The target was the HTH gntR-type domain of the probable transcriptional regulator PhnF from Escherichia coli.

Target sequence: PTRYQEIAAKLEQELRQHYRCGDYLPAEQQLAARFEVNRHTLRRAIDQLVEKGWVQRRQGVGVLVLMR

Starting nanobody, numbered sequentially along the chain: EVQLVESGGGVVQPGRSLRLSCAASGFTISDYEMHWVRQAPGKGLEWIGNILSTGYPFYNPSLKSLVTISRDDSTNTLYLQMNSLRAEDTAIYYCARNHEAYGDEDDDGFNFASWGKGTLVTVSS

Predicted starting complex, target first:
């Protein structure tokens, strides 16, 4: 698996275990720092979570955690 | 009015521990993701970690073994426990509430909705 796929899988587990629906993810730069990757790689991981329905990008608001 | 007030800073000897507090008013701390950030003299901002609304913390991997973030919902207070302090830990420490607008690739990750004024920690031999 690619680096961004590994990050997406890890974030998915964190979303299941530690976030609430209606929360927002931290800023992408802070997530990128935590996973020790560039922002592009982190953004790809988030895009995968959007495709799977875990989160939604909200322009001017944030990355919203969806139902689960 | 949203306010964040850090306290607990001061001069400490290397190797010692220190707990910083961040008293929140104007909102319920457990409804928001909260962060600790520091700025050493002449340096940029460094993210220390956060605590989710659920109470689960995440840390900057470079600091993970040295810090613990917690909060007390009954007193609406965020804490940063720091251990084995070194001279390089000298900095102004800020708490911040995450509620920044997302929507731009230029977001540097420090556009928090609310910041405290900071508390100075000096680690001096």
């Amino acid at each position: 698996p690619t680096r961004y796929q590994e990050i997406a899988a890890k974030l998915e587990q964190e979303l299941r275990q530690h976030y609430r629906c209606g929360d927002y993810l931290p800023a992408e730069q802070q997530l990128a720092a935590r996973f020790e990757v560039n922002r592009h790689t982190l953004r790809r991981a988030i895009d995968q979570l959007v495709e799977k329905g875990w989160v939604q990008r909200r322009q001017g608001v944030g990355v919203l955690v969806l139902m689960r | 009015e949203v306010q964040l007030v850090e306290s607990g800073g001061g001069v400490v000897q290397p190797g010692r521990s220190l707990r910083l507090s961040c008293a929140a008013s104007g909102f319920t701390i457990s409804d928001y993701e909260m962060h600790w950030v520091r700025q050493a003299p002449g340096k940029g901002l460094e993210w220390i970690g956060n605590i989710l609304s659920t109470g689960y913390p995440f840390y900057n991997p470079s600091l993970k073994s040295l810090v613990t973030i917690s909060r007390d919902d009954s007193t609406n207070t965020l804490y940063l426990q720091m251990n084995s302090l070194r001279a390089e830990d000298t900095a102004i420490y800020y708490c911040a509430r995450n509620h920044e607008a997302y929507g731009d690739e230029d977001d540097d990750g420090f556009n928090f909705a609310s910041w405290g004024k900071g508390t100075l920690v000096t680690v001096s031999s």

Every binding outcome was computed from predicted structures, and nothing was measured.

## Threonine 54 to serine

The first candidate changed threonine 54 to serine in the binder's CDR2. The threonine lay against target His18, Tyr19 and Arg20 and hydrogen-bonded to the His18 backbone. Predicted binding was on par with that of the starting design, which remained the baseline. Serine kept the hydrogen bond but lost the packing, suggesting that threonine's methyl group contributed little.

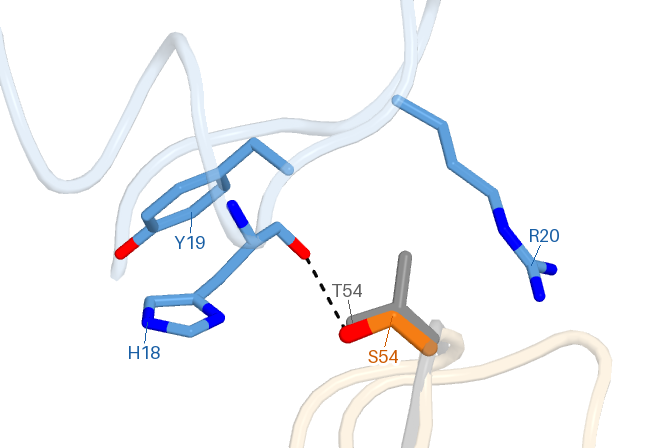
Threonine 54 (gray) to serine (orange), with target His18, Tyr19 and Arg20 in blue. Dashes in these pictures mark polar contacts in a single prediction; the text goes by what most predictions agree on, which may be fewer bonds.

## Asparagine 98 to tryptophan

In CDR3, asparagine 98 to tryptophan enlarged a residue that only grazed target Leu25 and Pro26. The computed verdict on binding was unfavorable, and asparagine stayed. Tryptophan bonded to the Leu25 backbone and rested on Pro26 and Ala27, while binder Glu33 lost its contact with Pro26. The bulky ring may have disturbed its neighbors.

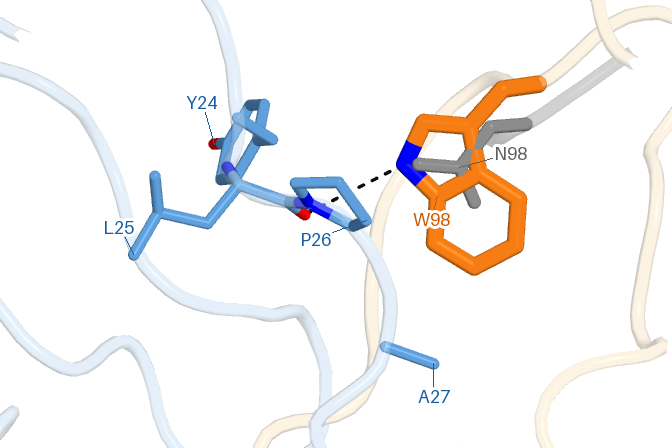
Asparagine 98 to tryptophan, beside target Leu25, Pro26 and Ala27.

## Tyrosine 102 to valine

Tyrosine 102 to valine altered a CDR3 residue that made backbone-to-backbone hydrogen bonds with target Gly60 and Val61. In short, no change in binding was expected, and the baseline stood. Valine instead packed against target Glu28, Gly62 and Val63, perhaps an even exchange for the lost bonds.

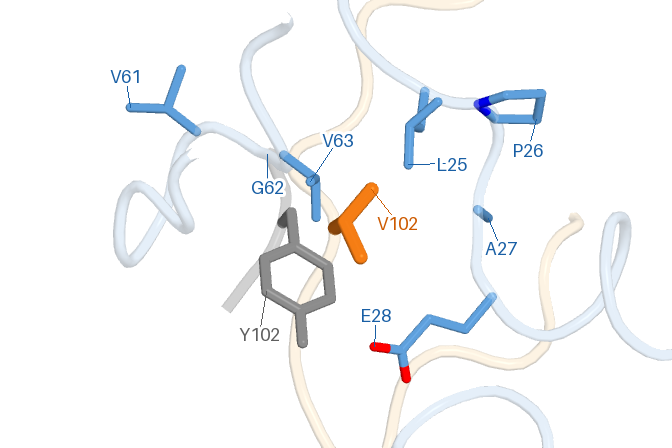
Tyrosine 102 to valine, with target residues including Glu28, Gly62 and Val63.

## Tyrosine 102 to glycine

Tyrosine 102 to glycine removed the side chain from the same partner of target Gly60 and Val61. Modelled binding matched that of the baseline, so the replacement was set aside. Glycine retained the bond to Gly60, a backbone interaction that needs no side chain.

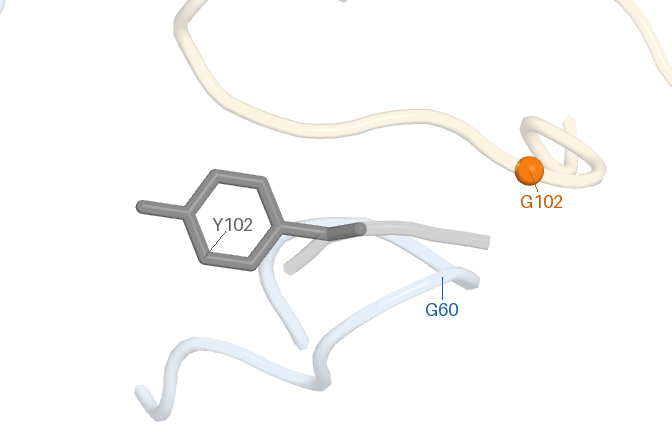
Tyrosine 102 to glycine near target Gly60, with the old binder superposed on the new pose.

## Alanine 101 to arginine

Alanine 101 to arginine lengthened a CDR3 residue that had just brushed target Gly60 and Val61. The predicted verdict was slightly favorable, and this candidate became the baseline. Arginine lay against Gly60, and binder Glu100 gained contact with target Ala27. No salt bridge appeared, so reach may have mattered more than charge.

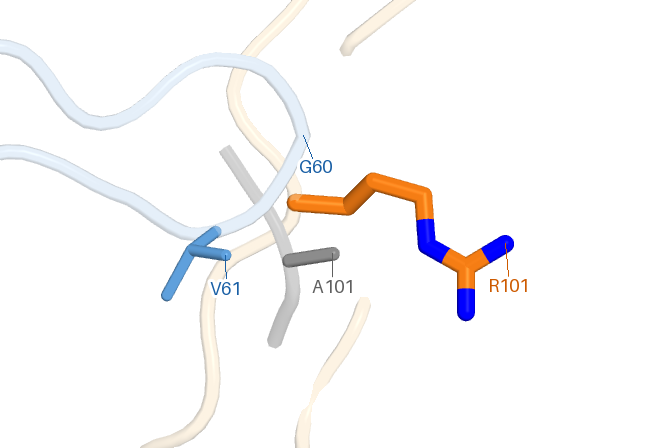
Alanine 101 to arginine, beside target Gly60 and Val61.

## Glutamate 100 to serine

Glutamate 100 to serine shortened a CDR3 residue that touched target Pro26 and Ala27 and bonded to the Ala27 backbone. The prediction, briefly, was likely no change, and glutamate stayed. Serine touched target Tyr24 instead. Binder Ser30 and Ser53 gained hydrogen bonds to target Arg20 while binder Asp107 lost its bond to target Arg39, shifts that possibly cancelled.

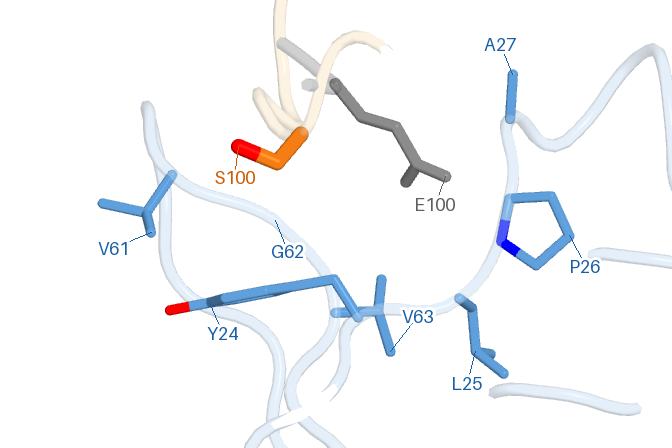
Glutamate 100 to serine, with target residues including Tyr24, Pro26 and Ala27.

## Phenylalanine 58 to leucine

In CDR2, phenylalanine 58 to leucine removed a ring that rested against target Glu14 and Arg34. Predicted binding was far worse than that of the baseline, and the candidate was dropped. It could not be placed reliably on the target, leaving its contacts unknown. A flat ring may cover the carbon stems of these helix residues better than branched leucine can.

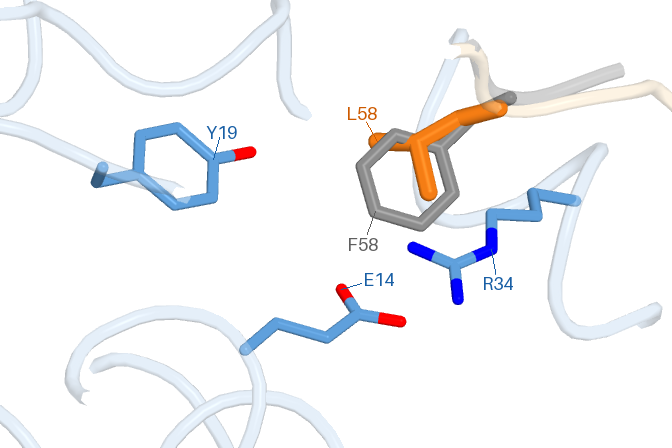
Phenylalanine 58 to leucine, with target Glu14, Tyr19 and Arg34.

## Phenylalanine 58 to aspartate

Phenylalanine 58 to aspartate put a short acid where the ring had met target Glu14 and Arg34. The computed verdict was strongly unfavorable, and phenylalanine was retained. Again, no dependable arrangement emerged. Aspartate could in principle pair with Arg34, but it might also repel Glu14 and, like leucine, lacks an aromatic surface.

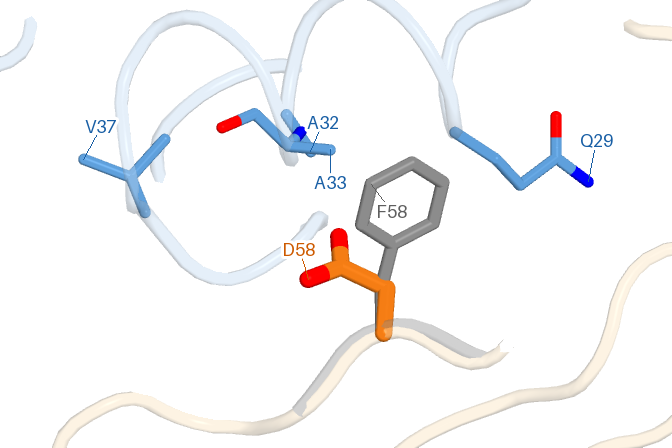
Phenylalanine 58 to aspartate near target Gln29, Ala32, Ala33 and Val37, with the old binder superposed on the new pose.

## Tyrosine 102 to glycine beside Arg101

Tyrosine 102 to glycine was next made in the Arg101 baseline, where the tyrosine contacted target Glu28, Arg57 and Gly62 and hydrogen-bonded to Arg57. In brief, binding was expected to stay the same, and the replacement was not kept. Glycine made a backbone bond with target Val61, but binder Glu105 approached target Glu28, and their like charges may have offset any benefit.

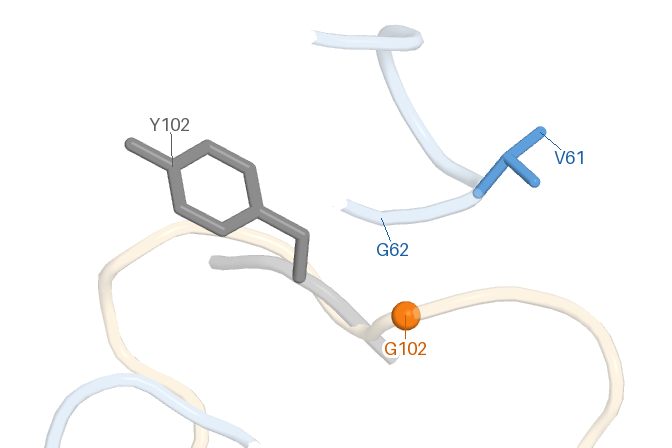
Tyrosine 102 to glycine near target Val61 and Gly62, with the old binder superposed on the new pose.

## Glutamate 33 to tyrosine

In CDR1, glutamate 33 to tyrosine replaced a residue whose only partner was target Pro26. Modelled binding was slightly better than that of the baseline, and the replacement was carried forward. Tyrosine spread across target Tyr19, Asp23, Tyr24 and Pro26 and bonded to the Tyr24 backbone. A hydroxyl-bearing ring probably suited this ring-rich loop better than an acid did.

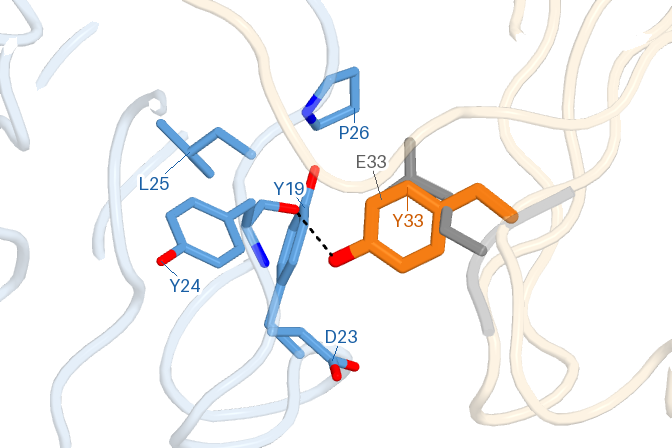
Glutamate 33 to tyrosine, with target Tyr19, Asp23, Tyr24 and Pro26.

## Phenylalanine 110 to glutamine

Phenylalanine 110 to glutamine changed a CDR3 residue with no persistent target contact. The verdict on predicted binding was strongly unfavorable, and the baseline stood. The modelled complex was too uncertain to interpret, so contacts did not explain the loss. The ring may have supported the shape of CDR3 from within.

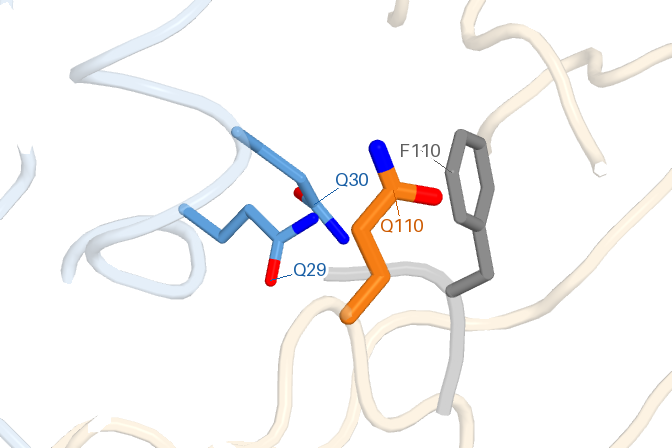
Phenylalanine 110 to glutamine, with target Gln29 and Gln30.

## Tyrosine 102 to glycine with Tyr33 present

With binder Tyr33 and Arg101 in place, tyrosine 102 to glycine removed a ring now lying on target Pro26 and Ala27. The prediction came down to slightly better binding, making this candidate the baseline. Glycine preserved the existing backbone bond to target Val61 and added no contacts. Its flexibility may have eased that bond, although only in this background, since the same replacement had twice been neutral.

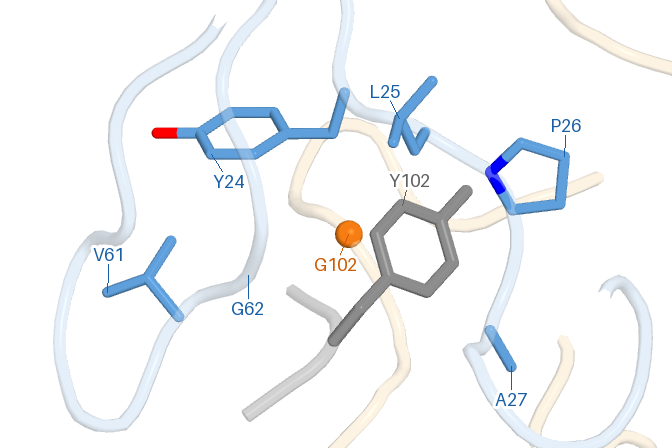
Tyrosine 102 to glycine, with target residues including Pro26, Ala27 and Val61.

## Glutamate 100 to threonine

Glutamate 100 to threonine altered a binder residue that by now scarcely reached target Tyr24. Computed binding was level with that of the baseline, and glutamate stayed. Threonine was equally peripheral. Binder Arg101 formed a salt bridge with target Asp23 but also neared target Arg20, so attraction and repulsion may have balanced.

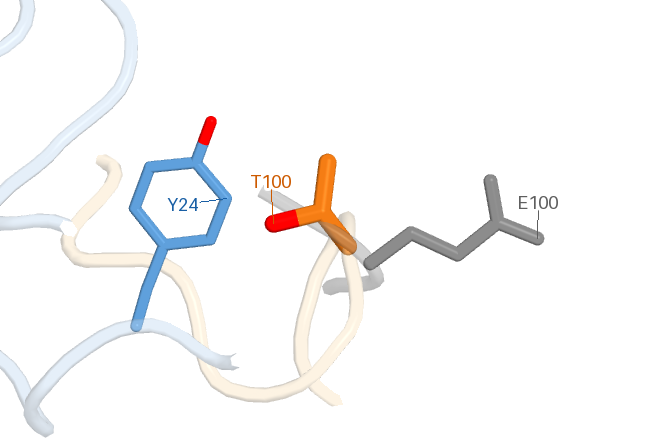
Glutamate 100 to threonine, near target Tyr24.

## Serine 53 to threonine

Serine 53 to threonine added a methyl group to a CDR2 residue hydrogen-bonded to target Asp23. The predicted verdict was favorable, and the replacement entered the baseline. Threonine made the same bond, so contacts did not account for the gain. Its branched side chain may have held the hydroxyl more steadily toward Asp23.

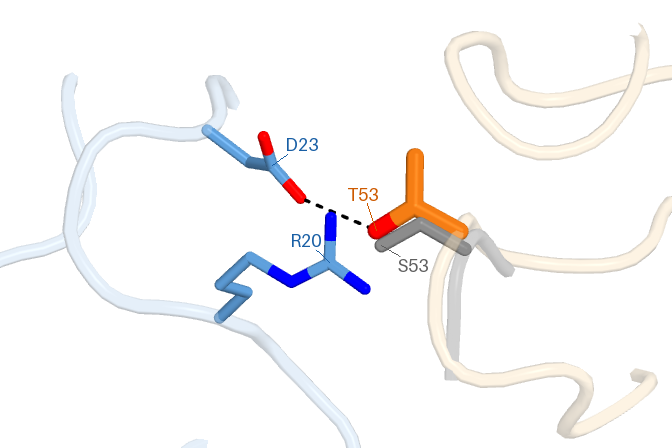
Serine 53 to threonine, beside target Arg20 and Asp23.

## Asparagine 98 to glutamine

Asparagine 98 to glutamine extended a CDR3 residue that lacked any stable target contact. Put briefly, no change in binding was predicted, and asparagine stayed. Glutamine hydrogen-bonded to the backbone of target Leu25, and binder Thr53 met target Arg20. Tryptophan had also bonded to Leu25 without benefit, suggesting that this bond was worth little.

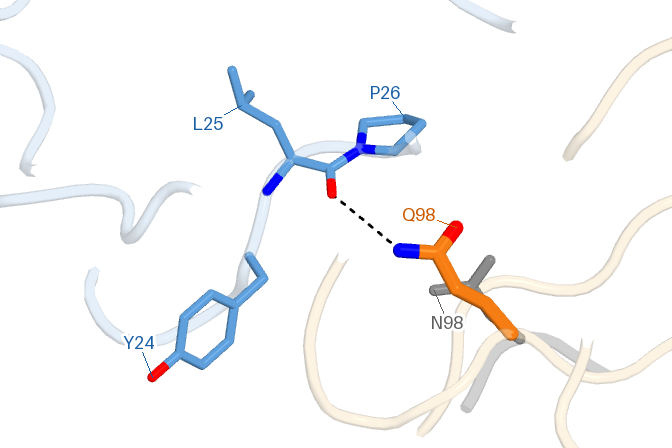
Asparagine 98 to glutamine, with target Tyr24, Leu25 and Pro26.

## What the predictions favored

The best design combined glutamate 33 to tyrosine, serine 53 to threonine, alanine 101 to arginine and tyrosine 102 to glycine. Its predicted binding was far better than that of the start, with moderate confidence in the modelled interface.

Final sequence: EVQLVESGGGVVQPGRSLRLSCAASGFTISDYYMHWVRQAPGKGLEWIGNILTTGYPFYNPSLKSLVTISRDDSTNTLYLQMNSLRAEDTAIYYCARNHERGGDEDDDGFNFASWGKGTLVTVSS

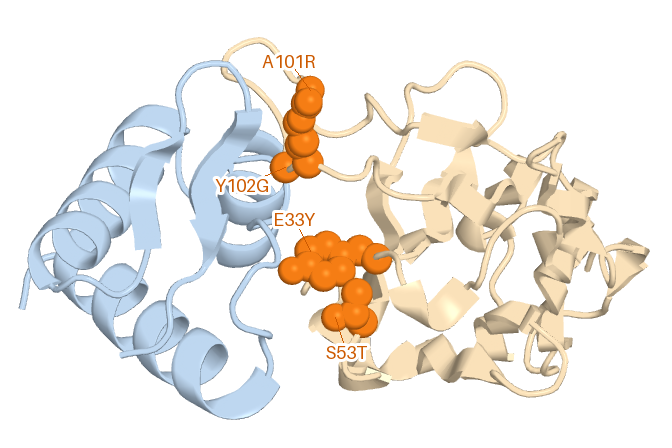
The final complex, with the target pale blue, the binder pale orange and side chains that differ from the start as orange spheres.

The predictions favored aromatic side chains at two interface positions: binder Phe58 against target Glu14, Tyr19 and Arg34, and binder Tyr33 across the target loop from Tyr19 to Pro26. Threonine was preferred at position 53, bonded to target Asp23, while either serine or threonine served at 54. Binder Leu52 and Tyr56 covered target His18, and framework Trp47 and Pro61 met target Arg34, although these four were never varied.

In CDR3, the predictions slightly favored a long arginine at 101 and, once Tyr33 was present, glycine at 102, while the backbones of binder Glu105 and Asp107 engaged target Arg39. Position 100 tolerated smaller polar residues. The changes to avoid were a bulky tryptophan at 98 and the loss of phenylalanine at either 58 or 110, even though the latter had no lasting contact with the target.